# Reading an antibody interface with calmodulin

The starting design is an antibody Fv modelled against vertebrate calmodulin 3, a calcium-sensing protein.

Target: QADQLTEEQIAEFKEAFSLFDKDGDGTITTKELGTVMRSLGQNPTEAELQDMINEVDADGNGTIDFPEFLTMMARKMKDTDSEEEIREAFRVFDKDGNGYISAAELRHVMTNLGEKLTDEEVDEMIREADIDGDGQVNYEEFVQMMTAK

Starting design: VH: QVQLPESGPRLVKPSETLSLTCSVSGESISGELDMFTWIRQHPGKGLEWIGNIYPIGYTQYSPSLKTRLTISIDTSKNQFYLRLNSATAADTAVYYCARSRPQLYSGALIFYFMDVWGQGTTVTVSS VL: DIVMTQSPLSLPVTPGEPASISCRSSQSVVKHNRYSVLDWYLQKPGQSPQLLIYLASNRASGVPDRFSGSGSGTYFTLKISRVEAEDVGVYYCMQDLHTPYTFGQGTKVEIK

Modelled complex:
């Protein structure tokens, strides 16, 4: 997971972490995580922060060491990159910029992204996304559904 | 299979720098999240944690030694190092190096256990 | 600093009999409301320490099943169900949750 970060990213994260690592003991508090991420130009929501904190400190009163921080950031960066990449693929077909594309276009994008989904799986996802049956799909909600576990 | 021989001068004069090398054999130290540790044991006493380093260069130091202590790593030589400046007789001890592999739990949660230790090297600080 | 206190400090044993060593931490060593970050090491005479137990209760690779660890929070126990001559040495508990990482004073186990 942390091995998916570039050397430049690791150096940037190391520098940010060290600024909050009081006394140089190799940890930051879970309460500081949001501030560290914002110093790196990230803007996590409160829900995102809580999810990240829950991965290492469910009661929110502990610490995060540097390997844990790198692993958290690597996972967050991967999720963000994947989500934006999917949005860009959908935007190609949203000519009027209203956030909707046809179900046929949605299927085409899913195929081009190299997903290993059966036709039946794609059909089911499209049916869930096309609530009023007019053949137009809100792809922002679809992207969120795809990237949720 | 993995071995961690420690090496360096066995006698150090007071006020000089105590310098030790841990050579890692049987595996590469290029794993970014492996942890490498220095431990010492004073004569007739228990174990004392000195500090650790990850190959990415991040360190953690015992607060009591921090102002005199540098731990560094050279992945191309498969070695990591201890430097303790301004040595005193209180630094006389057996010095061990150790390796811990990360054990990933629940997503980002990581634990370390010193599962490989060197044989130890005795350093005496004396005039 | 977290102080780790072992009891007893000296434990003479008869081969074949059980032995028990306790370790108390001055504050909780639990992470994620679940994992007690408490390890046990054995230093046999003339040797380097070796890992026996990690996370309070898990045996390290190659450690005989006569060794078991238990406990949570601030109180931990290492048990040897039937002591063998090769089990002599100094046993240390260690917390590695909060820096500085700290060891107990050691418990010297010897054949009487």
């Amino acid at each position: 997971q942390a091995d998916q970060l570039t050397e430049e990213q690791i150096a940037e994260f190391k520098e940010a972490f060290s600024l909050f690592d009081k006394d140089g003991d190799g940890t930051i508090t879970t309460k500081e995580l949001g501030t560290v991420m914002r110093s790196l130009g990230q803007n996590p929501t409160e829900a995102e922060l809580q999810d990240m904190i829950n991965e290492v400190d469910a009661d929110g009163n502990g610490t995060i060491d540097f390997p844990e921080f790198l692993t958290m950031m690597a996972r967050k960066m991967k999720d963000t990159d994947s989500e934006e990449e999917i949005r860009e693929a959908f935007r190609v077909f949203d000519k009027d910029g209203n956030g909707y594309i046809s179900a046929a276009e949605l299927r085409h994008v899913m195929t081009n992204l190299g997903e290993k989904l059966t036709d039946e799986e794609v059909d089911e996802m499209i049916r869930e996304a096309d609530i009023d049956g007019d053949g137009q799909v809100n792809y922002e909600e679809f992207v969120q559904m795809m990237t949720a576990k | 299979q993995v071995q961690l021989p420690e090496s360096g001068p066995r006698l150090v004069k007071p006020s000089e720098t105590l310098s030790l090398t841990c050579s890692v054999s049987g595996e590469s130290i290029s794993g970014e999240l492996d942890m490498f540790t220095w431990i010492r044991q004073h004569p007739g006493k228990g174990l004392e944690w000195i500090g650790n380093i990850y190959p990415i260069g991040y360190t953690q130091y015992s607060p009591s030694l921090k102002t005199r202590l540098t731990i560094s790593i050279d992945t191309s030589k498969n070695q990591f190092y201890l430097r303790l400046n301004s040595a005193t007789a209180a630094d006389t001890a057996v010095y061990y190096c150790a390796r811990s592999r990360p054990q990933l739990y629940s997503g980002a949660l990581i634990f370390y256990f010193m599962d490989v230790w060197g044989q130890g090297t005795t350093v005496t600080v004396s005039s | 600093d977290i102080v780790m206190t072992q009891s007893p400090l000296s434990l003479p044993v008869t081969p074949g009999e059980p032995a028990s060593i306790s370790c108390r931490s001055s504050q909780s060593v639990v992470k994620h409301n679940r994992y007690s970050v408490l390890d046990w090491y054995l230093q046999k005479p003339g040797q380097s320490p070796q890992l026996l137990i990690y996370l309070a209760s898990n045996r390290a690779s190659g450690v005989p099943d006569r060794f078991s660890g238990s406990g949570s929070g601030t109180y931990f126990t290492l048990k040897i169900s039937r002591v063998e001559a090769e089990d002599v040495g100094v046993y240390y508990c260690m917390q590695d949750l909060h820096t500085p990482y700290t060891f107990g004073q050691g418990t010297k186990v010897e054949i009487k």

H: and L: mark the antibody's heavy and light chains, each numbered sequentially. Unprefixed residues belong to calmodulin. All structures and binding changes here are computed rather than measured.

The heavy-chain loops cover a largely nonpolar patch: CDR-H2 lies against I10, F17, F66 and P67, and CDR-H3 against V56, P67, T71 and M72. The light chain meets acidic residues, including D25, D57, D59 and E68. Each new design modifies the best design so far and is compared with it.

## Design 1

Q: What do H:Y58F in CDR-H2 and H:L109I in CDR-H3 do together?

A: Predicted binding is stronger, and both replacements stay. Losing the hydroxyl removes a hydrogen bond to D21, but the ring still rests against K14, F17, G26 and F66. H:I109 keeps leucine's contact with V56. Nearby, H:A108 gains a backbone hydrogen bond with E55. Neither replacement can be credited alone.

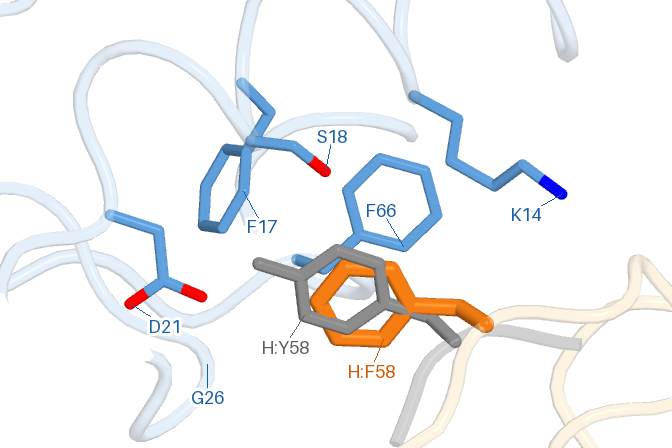
H:Y58F near K14, F17, D21 and F66, with the old side chain gray, the new orange and target residues blue. The close-ups each come from a single predicted structure, whose polar contacts are dashed; a bond that most other predictions lack is treated as absent in the text.

## Design 2

Q: How does H:Q60R in CDR-H2 fare?

A: Predicted binding is far weaker. Glutamine hydrogen-bonds to the D25 backbone and touches G26. Arginine might seem suited to this acidic loop, but the model cannot place the variant reliably, leaving the cause unclear.

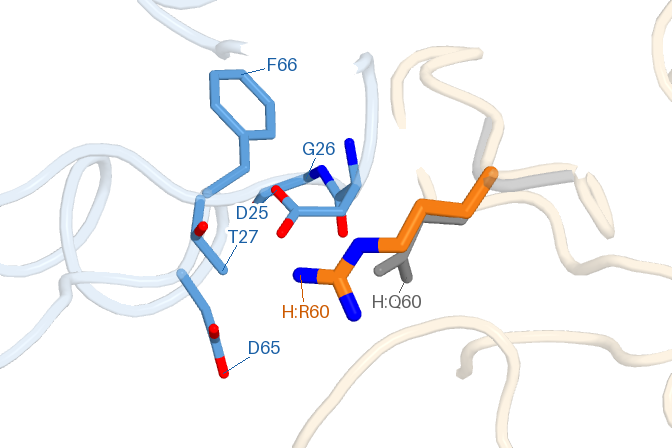
H:Q60R overlaid on the earlier pose, near D25, G26 and D65.

## Design 3

Q: What about H:Q60H?

A: This also gives far weaker predicted binding, with no dependable pose. A shorter, stiffer histidine may not reach the D25 backbone as glutamine does. H:Q60 stays.

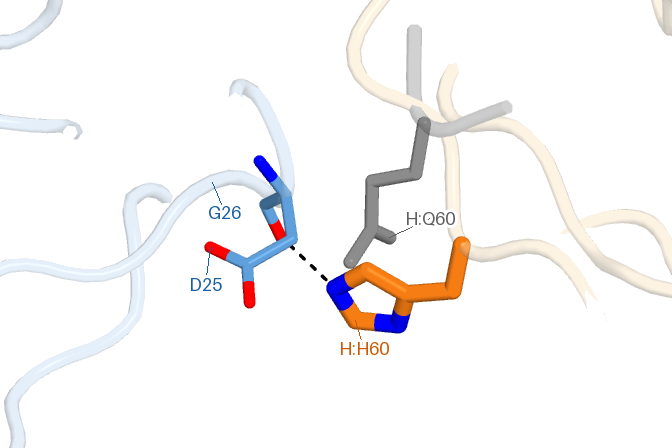
H:Q60H beside D25 and G26.

## Design 4

Q: What follows from H:S106G and H:G107M in CDR-H3?

A: The pair makes predicted binding much weaker and is dropped. H:S106 only grazes E55, while the H:G107 backbone hydrogen-bonds to R75. Methionine could restrict a turn that glycine allows, but the variant's placement is too uncertain to tell.

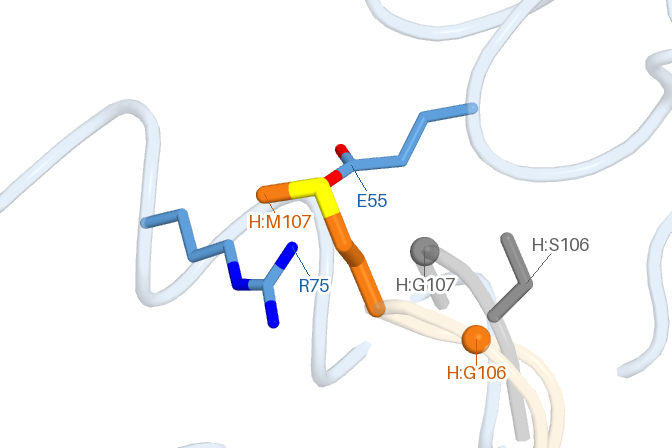
H:S106G and H:G107M near E55 and R75.

## Design 5

Q: How do H:E32R in CDR-H1 and L:T99N in CDR-L3 perform?

A: Predicted binding is much weaker, so neither is kept. H:E32 brushes L5 and I10, and L:T99 rests on D25. One replacement reverses a charge and the other removes a methyl group; without a trustworthy pose, their effects remain unexplained.

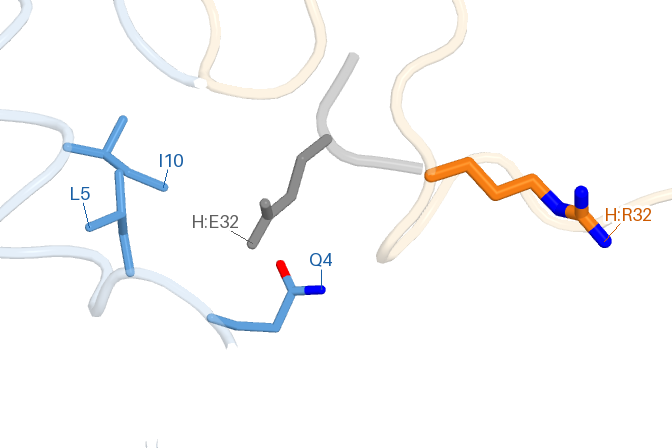
H:E32R overlaid on the earlier pose, near Q4, L5 and I10.

## Design 6

Q: What does H:E32V do alone?

A: It gives stronger predicted binding and is kept. Where glutamate hardly meets the target, valine nestles against A2, D3 and I10, and its backbone hydrogen-bonds to D3. A compact, uncharged side chain probably lets the loop approach this partly nonpolar, partly acidic surface.

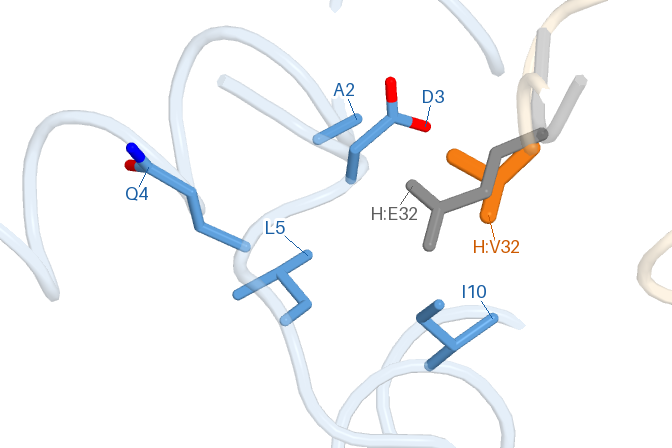
H:E32V beside A2, D3 and I10.

## Design 7

Q: What happens when H:Q60R accompanies L:N33H in CDR-L1?

A: Predicted binding is about unchanged, so design 6 stays. Arginine retains the hydrogen bond to the D25 backbone, showing that it can fit in this setting. Histidine trades asparagine's hydrogen bond to D59 for bonds to D57 and N61, while leaning on D59.

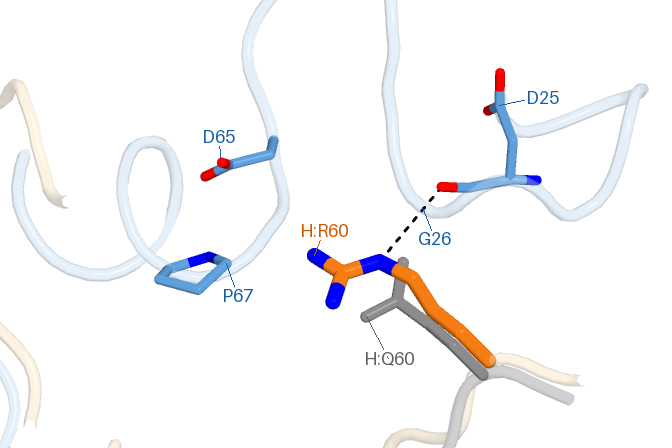
H:Q60R near D25, G26 and D65.

## Design 8

Q: And when L:N33H accompanies H:F58Y?

A: Again, predicted binding holds level, and neither is adopted. Tyrosine regains the D21 hydrogen bond but loses contact with G26, while histidine bonds as in design 7. Additional hydrogen bonds do not guarantee a gain, perhaps because they replace bonds to water.

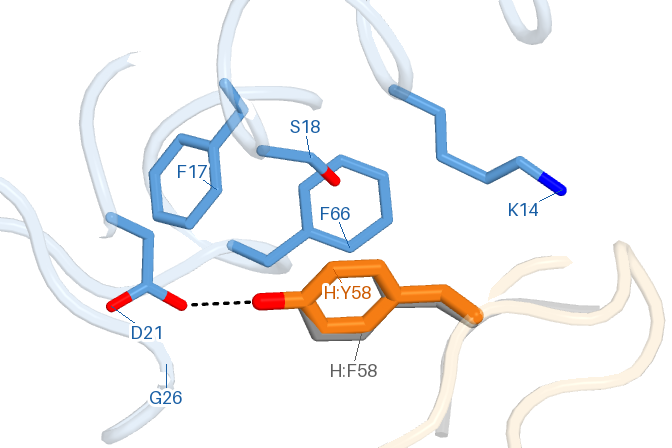
H:F58Y near K14, F17, D21 and F66.

## Design 9

Q: What comes of pairing L:N33H with H:G57N in CDR-H2?

A: Predicted binding is stronger, and both carry forward. L:H33 again bonds to D57 and N61, and L:T99 gains hydrogen bonds to D25. Like glycine, H:N57 only skims K14, so its own contacts do not explain why this pairing differs from the previous two.

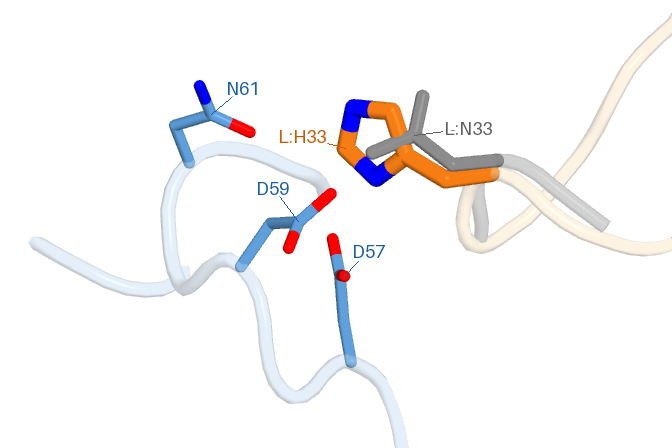
L:N33H beside D57, D59 and N61.

## Design 10

Q: What is the effect of H:N57D with L:T99K?

A: Weaker predicted binding leaves design 9 in place. H:D57 gains a backbone hydrogen bond to K14. L:K99 still touches D25 but loses threonine's hydrogen bonds to it. That loss may outweigh the favorable-looking charges, although the replacements are not tested separately.

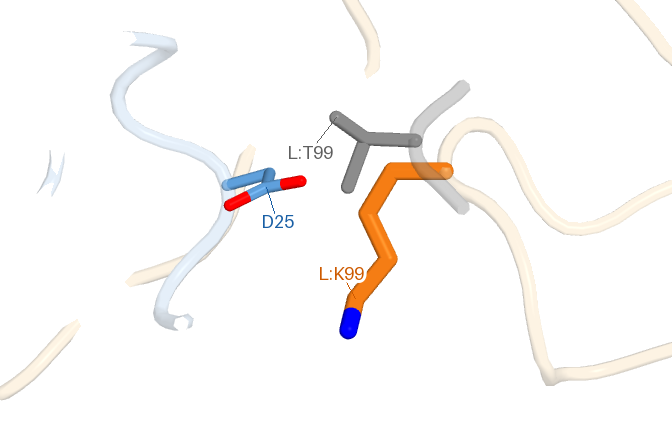
L:T99K beside D25.

## Design 11

Q: How does the combination of H:L33F, H:I56L, H:I110L and H:Y112E fare?

A: Predicted binding is far weaker, and the set is discarded. H:L33, H:I110 and H:Y112 surround P67, while H:I56 contacts I10 and F66. Reshaping this nonpolar cluster and adding a negative charge may spoil its fit, but no reliable pose emerges to identify a cause.

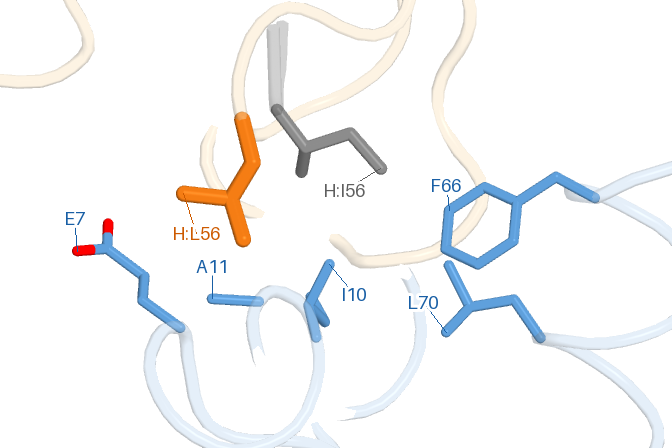
H:I56L near I10, F66 and L70.

## Design 12

Q: What does L:H33K do in CDR-L1?

A: It leaves predicted binding weaker, so histidine stays. Lysine forms a salt bridge with D59 but gives up the hydrogen bonds to D57 and N61. The ring's fit within this loop seems to matter more than a full positive charge.

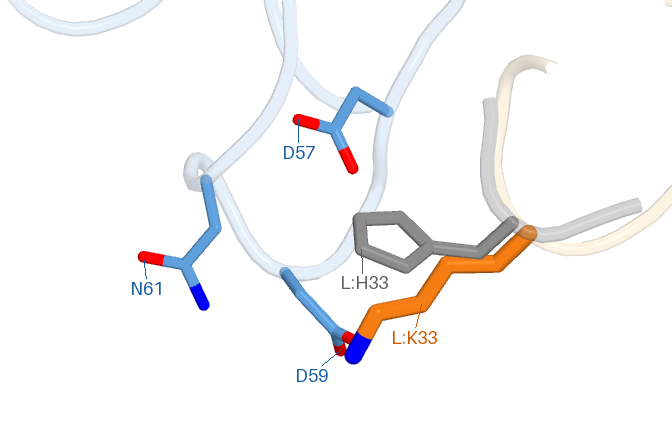
L:H33K beside D57, D59 and N61.

## Design 13

Q: What results from combining H:F58Y, H:Q60R, H:L104H and H:S106G?

A: Predicted binding is stronger, and all four are retained. H:Y58 contacts K14 and F66 but no longer F17 or G26. H:R60 keeps the D25 backbone bond and reaches G26. H:H104 loses leucine's faint contact with R75, and H:G106 still just grazes E55.

Elsewhere, L:H32 and L:H33 settle against D57, while H:G107 loses its bond to R75. These mixed changes do not clearly explain the gain. Three of the replacements appeared in earlier designs that brought no improvement, so context probably matters.

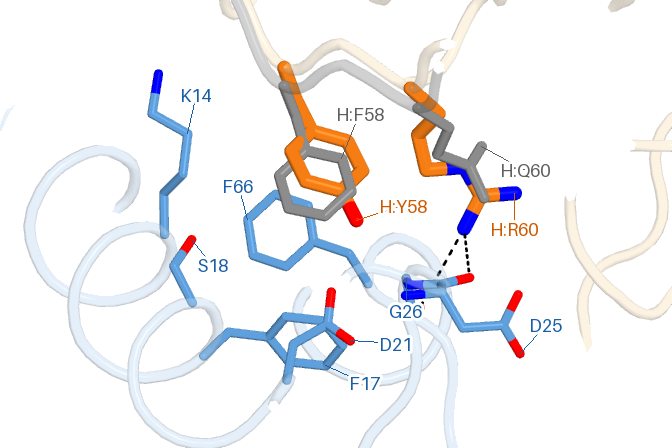
H:F58Y and H:Q60R near K14, D25, G26 and F66.

## Design 14

Q: What do H:I110R and H:Y112W do in CDR-H3?

A: Much weaker predicted binding rules this pair out. Both original side chains rest on P67, and the H:I110 backbone bonds to E68. Added charge and bulk may disrupt that arrangement, though the variant cannot be positioned with confidence.

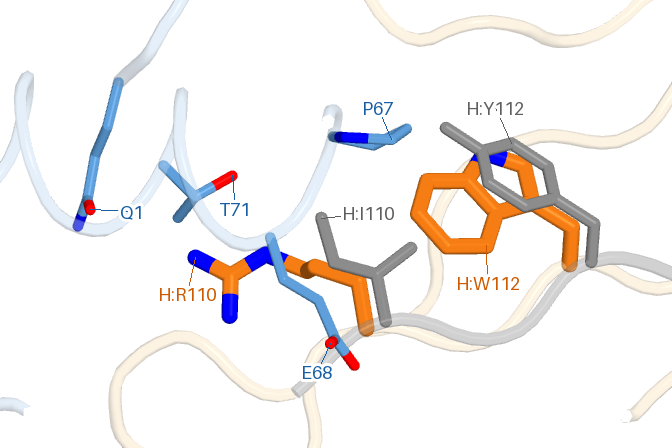
H:I110R and H:Y112W near P67, E68 and T71.

## Design 15

Q: What about H:G106H in the same loop?

A: Predicted binding is weaker, and glycine stays. Histidine also scarcely reaches E55. H:I110 and L:H32 gain contact with E68, but L:H32 and L:H33 no longer press against D57, and L:H98 loses a hydrogen bond to D25. The effect may be indirect, through loop shape.

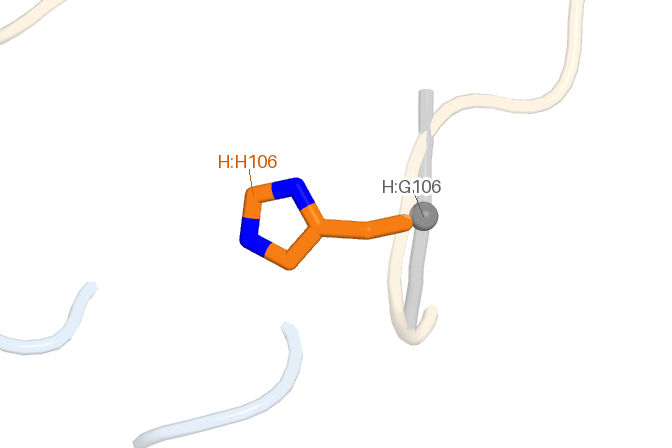
Close-up of H:G106H.

## What the predictions favor

Design 13 is the best overall, with a confidently modelled interface and far stronger predicted binding than the start. It carries H:E32V, H:G57N, H:Q60R, H:L104H, H:S106G, H:L109I and L:N33H.

Final design: VH: QVQLPESGPRLVKPSETLSLTCSVSGESISGVLDMFTWIRQHPGKGLEWIGNIYPINYTRYSPSLKTRLTISIDTSKNQFYLRLNSATAADTAVYYCARSRPQHYGGAIIFYFMDVWGQGTTVTVSS VL: DIVMTQSPLSLPVTPGEPASISCRSSQSVVKHHRYSVLDWYLQKPGQSPQLLIYLASNRASGVPDRFSGSGSGTYFTLKISRVEAEDVGVYYCMQDLHTPYTFGQGTKVEIK

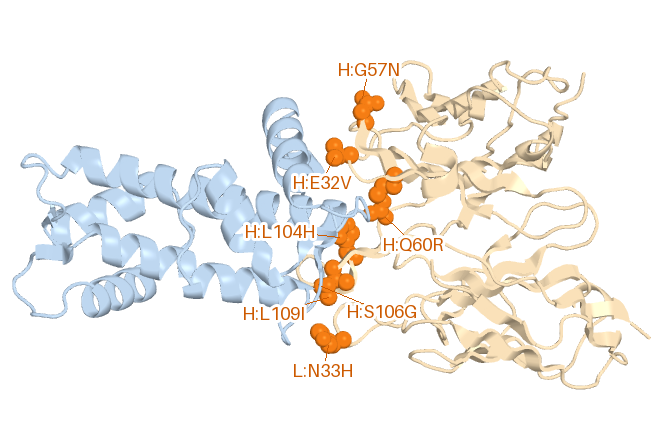
The final complex, with calmodulin pale blue, the antibody pale orange and side chains that differ from the start as orange spheres.

The predictions favor a nonpolar core: H:L33, H:Y54, H:I110 and H:Y112 around P67, H:I56 and an aromatic H:58 against F66, H:A108 against T71 and M72, and a branched H:109 against V56. Small, uncharged H:V32 suits the target's N-terminal edge.

The acidic rim favors well-placed hydrogen-bonding groups: L:H33 at D57, and L:H98, L:T99 and H:R60 at D25, although that arginine depends on context. L:K31 supplies salt bridges to D65 and E68.

The predictions argue against reshaping several residues around P67 at once, adding bulk at H:106 or H:107, and trading fitted hydrogen bonds for lysine simply because calmodulin is acidic.